Reading a minibinder interface on bacterial cytidine deaminase

The starting design is a helical minibinder of 89 residues that rests its third, fourth and fifth helices against a bacterial cytidine deaminase. All structures and binding outcomes here come from computation, and none has been measured.

Target sequence: MVESDYVPDESTLDLIKKAFNAKNNAYARYSGFKVGAVALTGDGSIFTGCNVENASYGLTMCAERVALFKAYSEGKRDIKTIVVIGETDDPISPCGACRQVILELAPEAEIVLVNRDMTKILKFKTAELLPYAFKL

Starting binder sequence: GSEKEIERYAEEALENVENDEKLYNDLSKMKGKSKKEVSLFLTRLFKKIYKKFPEKEAVKLQKKTLKMMMEILGDEMPQHMKTILYIEQ

Backbone model:
Amino acid sequence: MVESDYVPDESTLDLIKKAFNAKNNAYARYSGFKVGAVALTGDGSIFTGCNVENASYGLTMCAERVALFKAYSEGKRDIKTIVVIGETDDPISPCGACRQVILELAPEAEIVLVNRDMTKILKFKTAELLPYAFKL
Amino acid sequence: GSEKEIERYAEEALENVENDEKLYNDLSKMKGKSKKEVSLFLTRLFKKIYKKFPEKEAVKLQKKTLKMMMEILGDEMPQHMKTILYIEQ
């Protein structure tokens, strides 16, 4: 369930701060919009990501995928929280490819989406992406 | 207030955002407004700040504005707006 007027606890606010800082490393030549992300794993490990774009947009890597792939590449597969913050007026919804990756790699996670000025924060469970997931 | 009235207050506050005394007076107009009205005002003001100023300056102005609003409103401050100060410290 998407929560309107959600107020994160201090641990989630720390993750938002890390995601905010991570977006400054983005390679966003084509869109102009920097995105940062964090994946928190069950053992407390934190993995950051930012978007790394490509002229061939199918090769663009979104911030949340970078964070998830880093966690998995270090053997950390129990994803508890994913935070995404972008330079947009409204919280960024994950694109179709990112929804599919999140559904497979972080099925039990909470997802926190934050807008540019942090005035809008949405929280929901990974399972709430299912209405738009590709069936395999 | 209406959304038009809140938008006007946000525009006026933006004009004064770099002058502490004038900004404080503008923010004080939120005394007695509902938490929803205060949240809408701050949302509109911060959107304008981030459009007008580079991000580093926008973050400083947002932090200053929130500190002033906390002083003015105390317990009447919307809770989710307080969390922005935590993130920006």
């Amino acid at each position: 369930m998407v929560e309107s007027d959600y107020v994160p606890d201090e641990s989630t606010l720390d993750l938002i701060k890390k995601a905010f800082n991570a977006k400054n490393n983005a390679y966003a030549r084509y869109s102009g919009f920097k995105v940062g992300a964090v994946a928190l794993t069950g053992d407390g490990s934190i993995f950051t990501g930012c978007n790394v774009e490509n002229a061939s947009y199918g090769l663009t890597m979104c911030a949340e995928r970078v964070a998830l792939f880093k966690a998995y590449s270090e053997g950390k597969r129990d994803i508890k929280t994913i935070v995404v913050i972008g330079e947009t007026d409204d919280p960024i919804s994950p694109c179709g490819a990112c929804r599919q990756v999140i559904l497979e790699l972080a099925p039990e996670a909470e997802i926190v989406l934050v807008n540019r000025d942090m005035t809008k924060i949405l929280k929901f469970k990974t399972a709430e992406l299912l209405p738009y997931a590709f069936k395999l | 207030g209406s959304e038009k009235e809140i938008e006007r207050y946000a525009e006026e506050a933006l004009e004064n955002v770099e002058n502490d005394e004038k900004l404080y007076n503008d923010l004080s107009k939120m005394k007695g407004k509902s938490k929803k009205e205060v949240s809408l005002f701050l949302t509109r003001l911060f959107k304008k700040i981030y459009k007008k100023f580079p991000e580093k300056e926008a973050v400083k102005l947002q932090k200053k504005t929130l500190k002033m609003m906390m002083e003015i409103l105390g317990d009447e401050m919307p809770q989710h707006m307080k969390t922005i100060l935590y993130i920006e410290q």

The binder's fifth helix supplies most of the nonpolar contact. Its T83, Y86 and I87 lie along a target helix bearing L13, D14, I16 and K17, while its I84 and E88 meet M118 in the target loop that runs from R116 to T119. From the third and fourth helices, binder F46, Y50 and Q62 also reach this loop, gathering around target D117. Each variant is built on the working design, meaning the best one so far, and is compared with it. Mutations always refer to the binder.

T43S removes a methyl group from a third-helix threonine that only grazes target D117, T119 and K120. If it is made, binding is likely to be far poorer. The variant has no reliably predicted pose, and such light contacts do not explain so large a loss. T43 stays.

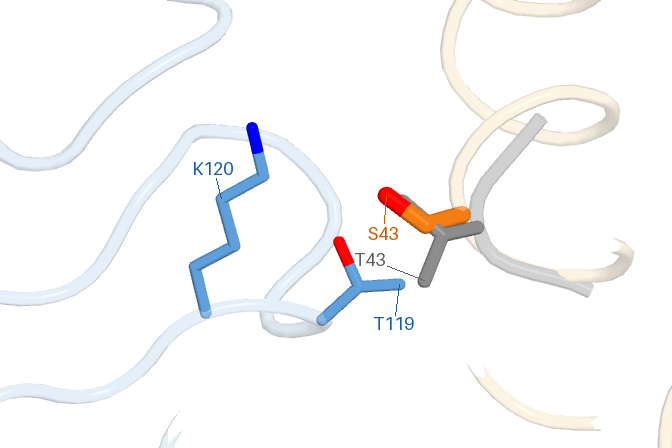
T43S beside target T119 and K120, with the old side chain in gray, the new one in orange and target residues in blue. In every panel, a dashed line is a polar contact in that particular model; the description keeps to bonds found in a majority of the models.

K47R changes a third-helix lysine that lies against target D89, forms a salt bridge with it and makes a backbone hydrogen bond to target D117. Predicted affinity falls sharply relative to the working design. No dependable placement emerges. Since arginine keeps the positive charge, its broader tip may be the difficulty, and K47 is retained.

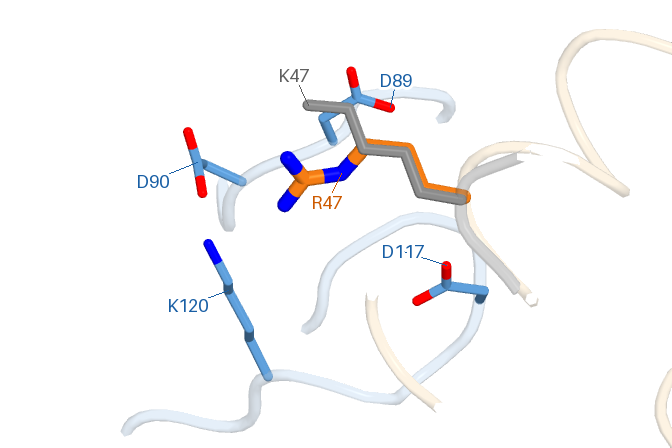
K47R with target D89, D90, D117 and K120.

Y50D + I84N replaces two residues that press on the target loop, Y50 against R116 and D117, and I84 against M118 and T119. The variant's modelled binding falls far short of the working design's. Its position on the target is uncertain. Trading large nonpolar surfaces for small polar groups plausibly leaves the loop uncovered, though the two effects cannot be separated. Neither mutation is kept.

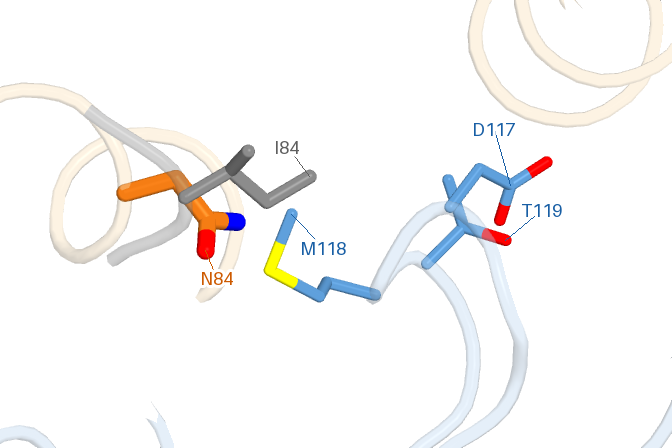
I84N, overlaid on the earlier design's pose, with target D117, M118 and T119.

H80K alters a fifth-helix histidine that just brushes target Y6, V7 and T119. Against the target, this variant is predicted to perform far better, and it becomes the working design. K80 lies along target T119 and hydrogen bonds to its backbone, which suggests that the long, flexible lysine reaches a partner the ring misses.

The surrounding interface adjusts too. Binder T43 settles against target T119, and binder E55 gains contact with target E87 and a salt bridge to target R116. Meanwhile, binder F46 leaves target T119, and binder K47 loses its packing against target D89 and its bond to target D117. The benefit may therefore come partly from a change in how the whole binder sits.

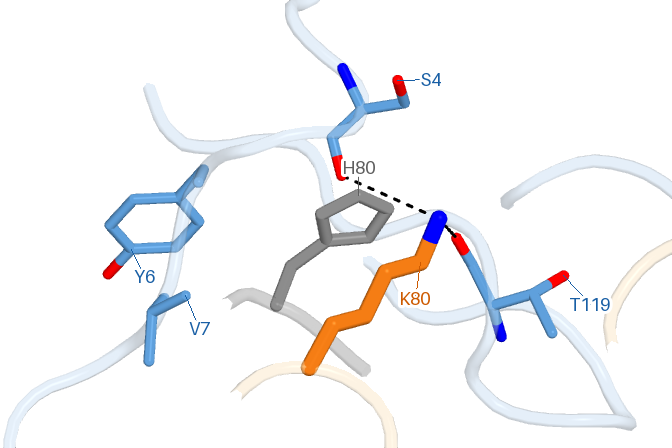
H80K with target S4, Y6, V7 and T119.

K80T puts threonine in place of the lysine that contacts target T119 and bonds to its backbone. Binding is predicted to be impaired. T80 manages only a faint contact with target V7, probably because it is too short to reach the loop, so K80 stays.

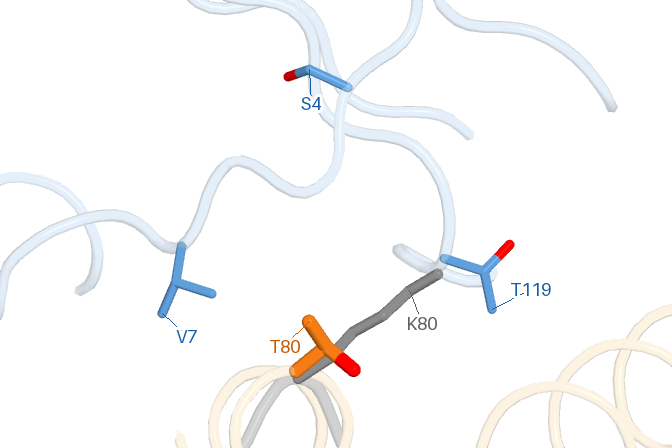
K80T with target S4, V7 and T119.

I84M exchanges the branched side chain resting on target M118 and T119 for a longer, unbranched one. With this mutation, binding is likely to be much poorer, and the binder cannot be placed with confidence. Both residues are hydrophobic, so the site seems to depend on isoleucine's shape as well. I84 is retained.

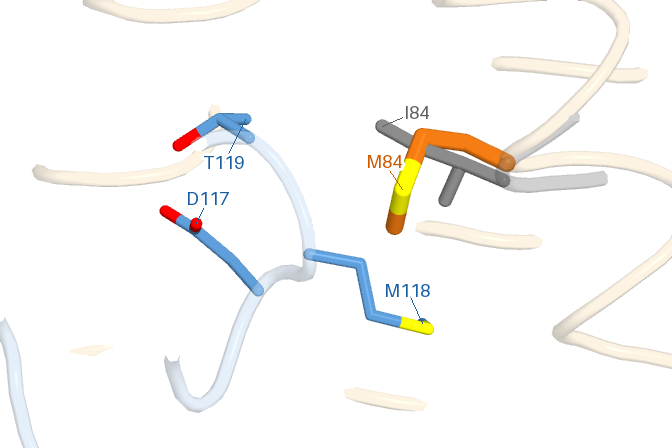
I84M, overlaid on the earlier design's pose, with target D117, M118 and T119.

Q62W changes a fourth-helix glutamine that touches target D117 and hydrogen bonds to its backbone. Computed affinity is greatly decreased relative to the working design. No trustworthy pose results, but a bulky indole could both crowd the loop and fail to reproduce the amide's bond. Q62 remains.

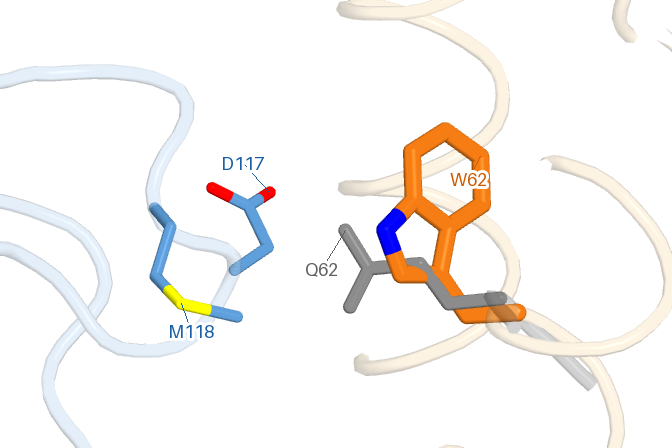
Q62W, overlaid on the earlier design's pose, with target D117 and M118.

Q79V + I84F pairs a mutation at Q79, which skims target V7, with one at I84, which sits on target M118 and T119. In prediction, the variant underperforms the working design by a wide margin and has no well-defined pose. An oversized ring at position 84 would fit the methionine result, although Q79V may contribute. Both are set aside.

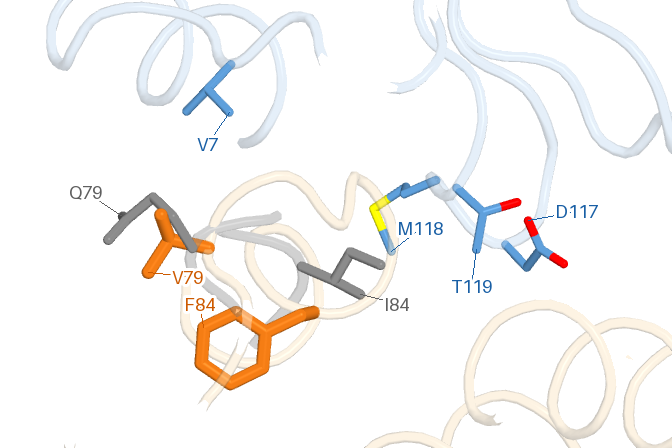
Q79V + I84F, overlaid on the earlier design's pose, with target V7, D117, M118 and T119.

I87W enlarges a fifth-helix residue nestled among target L13, I16, K17, F20 and M118. The variant is expected to perform far worse than the working design. Its placement is unresolved. Isoleucine spans the target's helix and loop here, and so enclosed a spot probably has no room for tryptophan. Binder I87 stays.

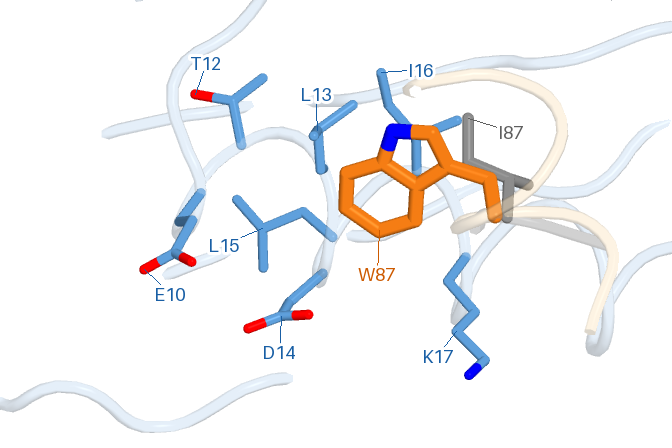
I87W, overlaid on the earlier design's pose, with target residues including L13, D14, I16 and K17.

E88K reverses the charge of a fifth-helix glutamate lying against target F20 and M118. Modelled binding is impaired, so the mutation is dropped. K88 still touches M118, but neither it nor binder I87 now packs against F20. Reduced coverage of that ring may be responsible, and a positive charge near target R116 could add to the cost.

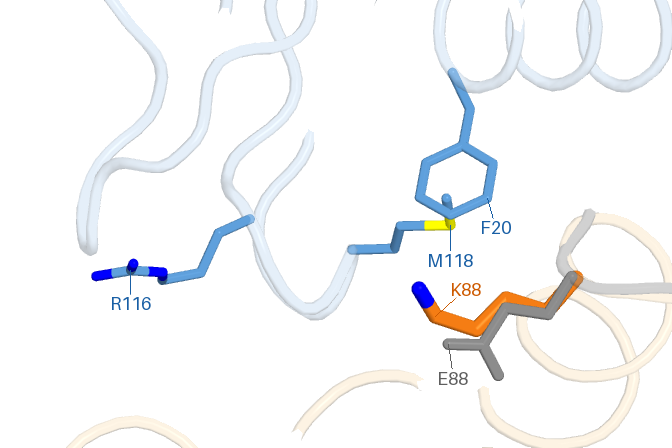
E88K with target F20, R116 and M118.

E55N neutralizes a fourth-helix residue with mixed surroundings: it forms a salt bridge with target R116 while touching the like-charged target E87. If this mutation is made, binding is likely to be poorer. N55 keeps contact with target E87 and hydrogen bonds to it, but the salt bridge is gone. The attraction apparently outweighs the repulsion, and E55 is kept.

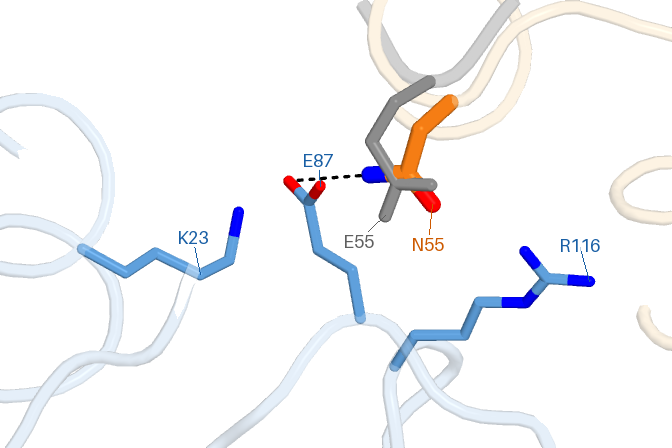
E55N with target K23, E87 and R116.

E88L substitutes leucine for the glutamate that contacts target F20 and M118. Predicted affinity increases, and the working design now carries H80K + E88L. L88 touches the same two residues, although binder I87 loses its contact with F20. The likely gain is chemical, since aromatic and methionine surfaces suit a hydrocarbon better than a carboxylate that must shed water to meet them. This also fits the lysine result, where one charge merely replaces another.

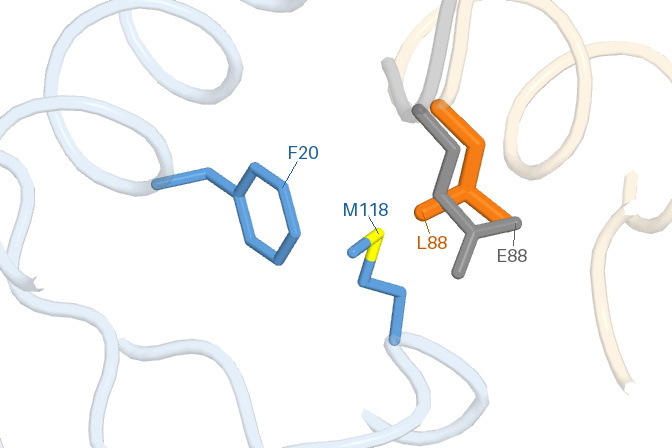
E88L with target F20 and M118.

K80Y introduces an aromatic ring where lysine rests on target T119 and bonds to its backbone. The variant's computed binding falls well below the working design's. Y80 touches target Y6, T119 and I121 and bonds to the backbone of target M118 instead, while binder Y86 loses its packing against target D14. Fitting the ring may disturb the rest of the fifth helix, so a longer list of partners need not mean a better interface. K80 remains.

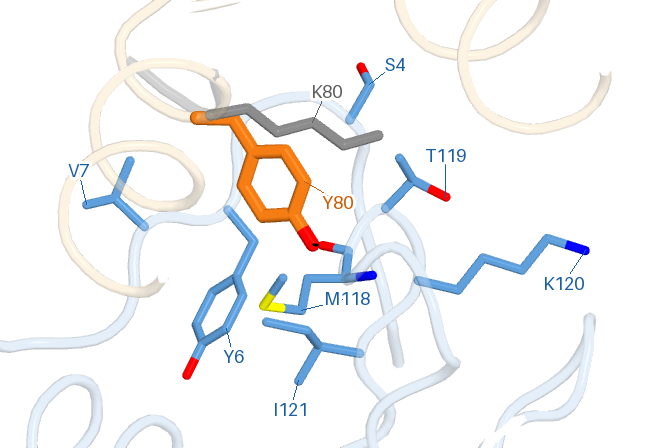
K80Y with target residues including Y6, M118, T119 and I121.

I84S + Q89D changes the isoleucine on target M118 and T119 together with the binder's terminal glutamine, which makes a backbone hydrogen bond to target K17. The variant is predicted to perform far worse than the working design and is not kept. S84 bonds to the backbone of target M118 but gives up the packing, and binder D89 hardly reaches K17. Binder T43 and K80 also stop packing against target T119.

New contacts do appear, from binder E55, M81 and Y86 to target K23, T119 and E10 respectively, but they seem not to compensate. Lost nonpolar bulk at position 84 is a reasonable suspect, though this pair does not isolate it.

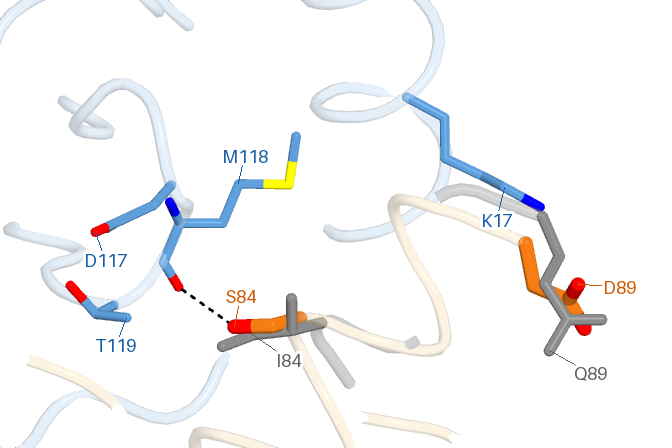
I84S + Q89D with target K17, D117, M118 and T119.

Q62H places a histidine where glutamine touches target D117 and bonds to its backbone. Binding is expected to be impaired. H62 preserves the contact without the hydrogen bond. Taken with the tryptophan result, this suggests that a flexible amide meets the backbone in a way neither ring does, and Q62 stays.

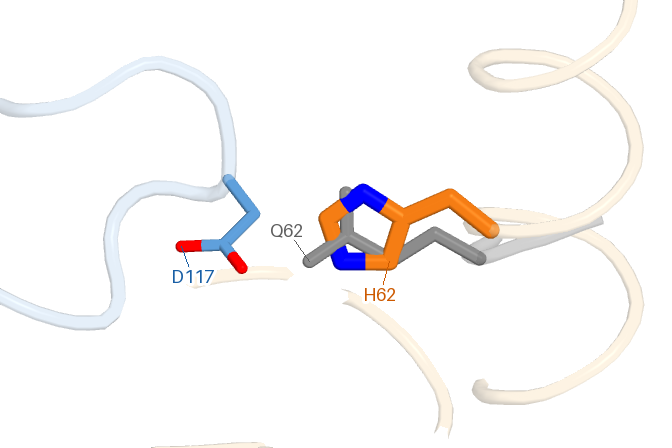
Q62H with target D117.

Y86L changes a fifth-helix tyrosine that lies over target L13 and D14 and hydrogen bonds to D14. With leucine here, binding is likely to be poorer. L86 reaches only L13, and binder Q89 loses its backbone bond to target K17. Tyrosine's length and hydroxyl probably help secure this end of the helix, so it is retained.

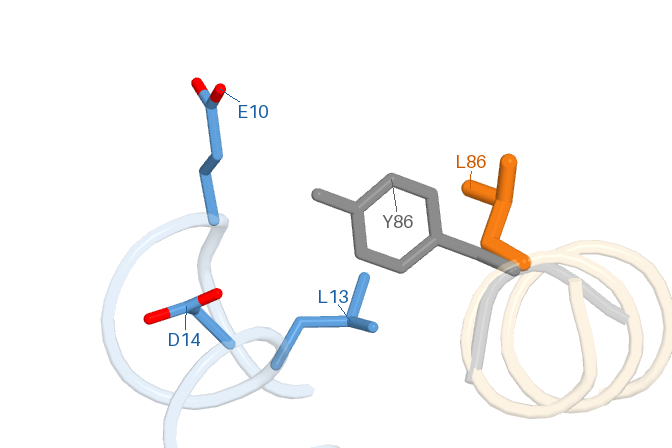
Y86L with target E10, L13 and D14.

T83N + Q89S alters the threonine resting on target L13 and the terminal residue whose backbone bonds to target K17. Computed affinity rises relative to the working design, and both mutations are carried forward. N83 still meets L13, and S89 keeps the bond to K17. The contacts do not explain the gain, and neither mutation can be credited alone.

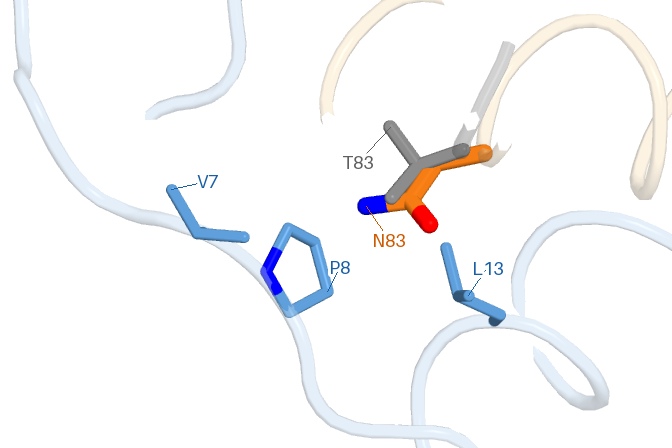
T83N with target V7, P8 and L13.

Y50L + I84L puts leucine in place of both the tyrosine on target R116 and D117 and the isoleucine on target M118 and T119. In prediction, the variant greatly underperforms the working design and is set aside. L50 retains only R116, and L84 makes no consistent contact. Binder F46 also leaves target D117, while binder E55 loses its packing against target E87 and trades its salt bridge with target R116 for one with target K23. The hold on the loop appears to loosen broadly, though either mutation could be the cause.

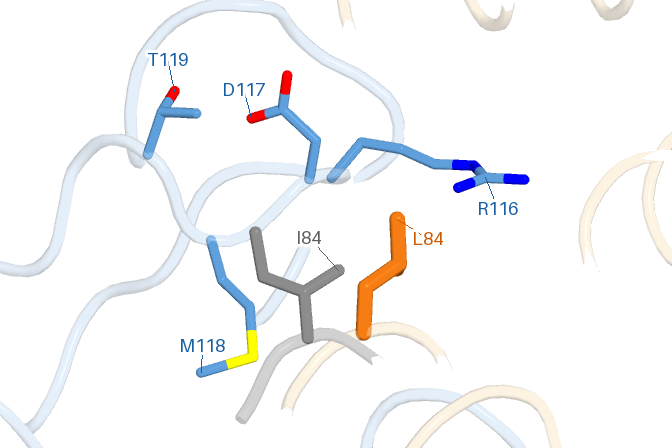
I84L with target R116, D117, M118 and T119.

The best design overall carries H80K + T83N + E88L + Q89S. It is predicted to bind far better than the start, with a confidently modelled interface.

Final binder sequence: GSEKEIERYAEEALENVENDEKLYNDLSKMKGKSKKEVSLFLTRLFKKIYKKFPEKEAVKLQKKTLKMMMEILGDEMPQKMKNILYILS

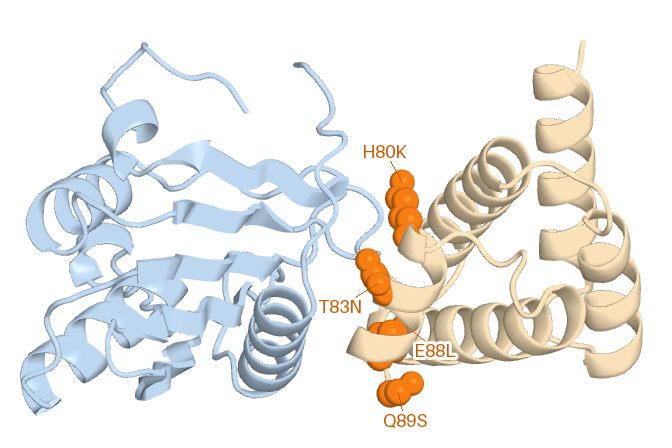
The whole final complex, with the target in pale blue, the binder in pale orange and side chains that differ from the start as orange spheres.

The predictions favor a binder that fits closely around the target's R116 to T119 loop and covers the neighboring nonpolar surface at L13, I16 and F20. At the center, they favor isoleucine at binder positions 84 and 87, with leucine preferred to either charge at 88. Around that center, they favor side chains that reach specific polar partners: binder Q62 and K80 for the backbones of target D117 and T119, binder E55 for target R116, and binder Y86 for target D14.

The support for binder Y50, N83 and S89 comes only from paired mutations, while T43 and K47 resist even conservative changes in the starting design. The changes to avoid, on these predictions, are reshaping position 84, adding bulky rings at 62, 80 or 87, and shortening the side chains at 55, 80 or 86 that bond to the target.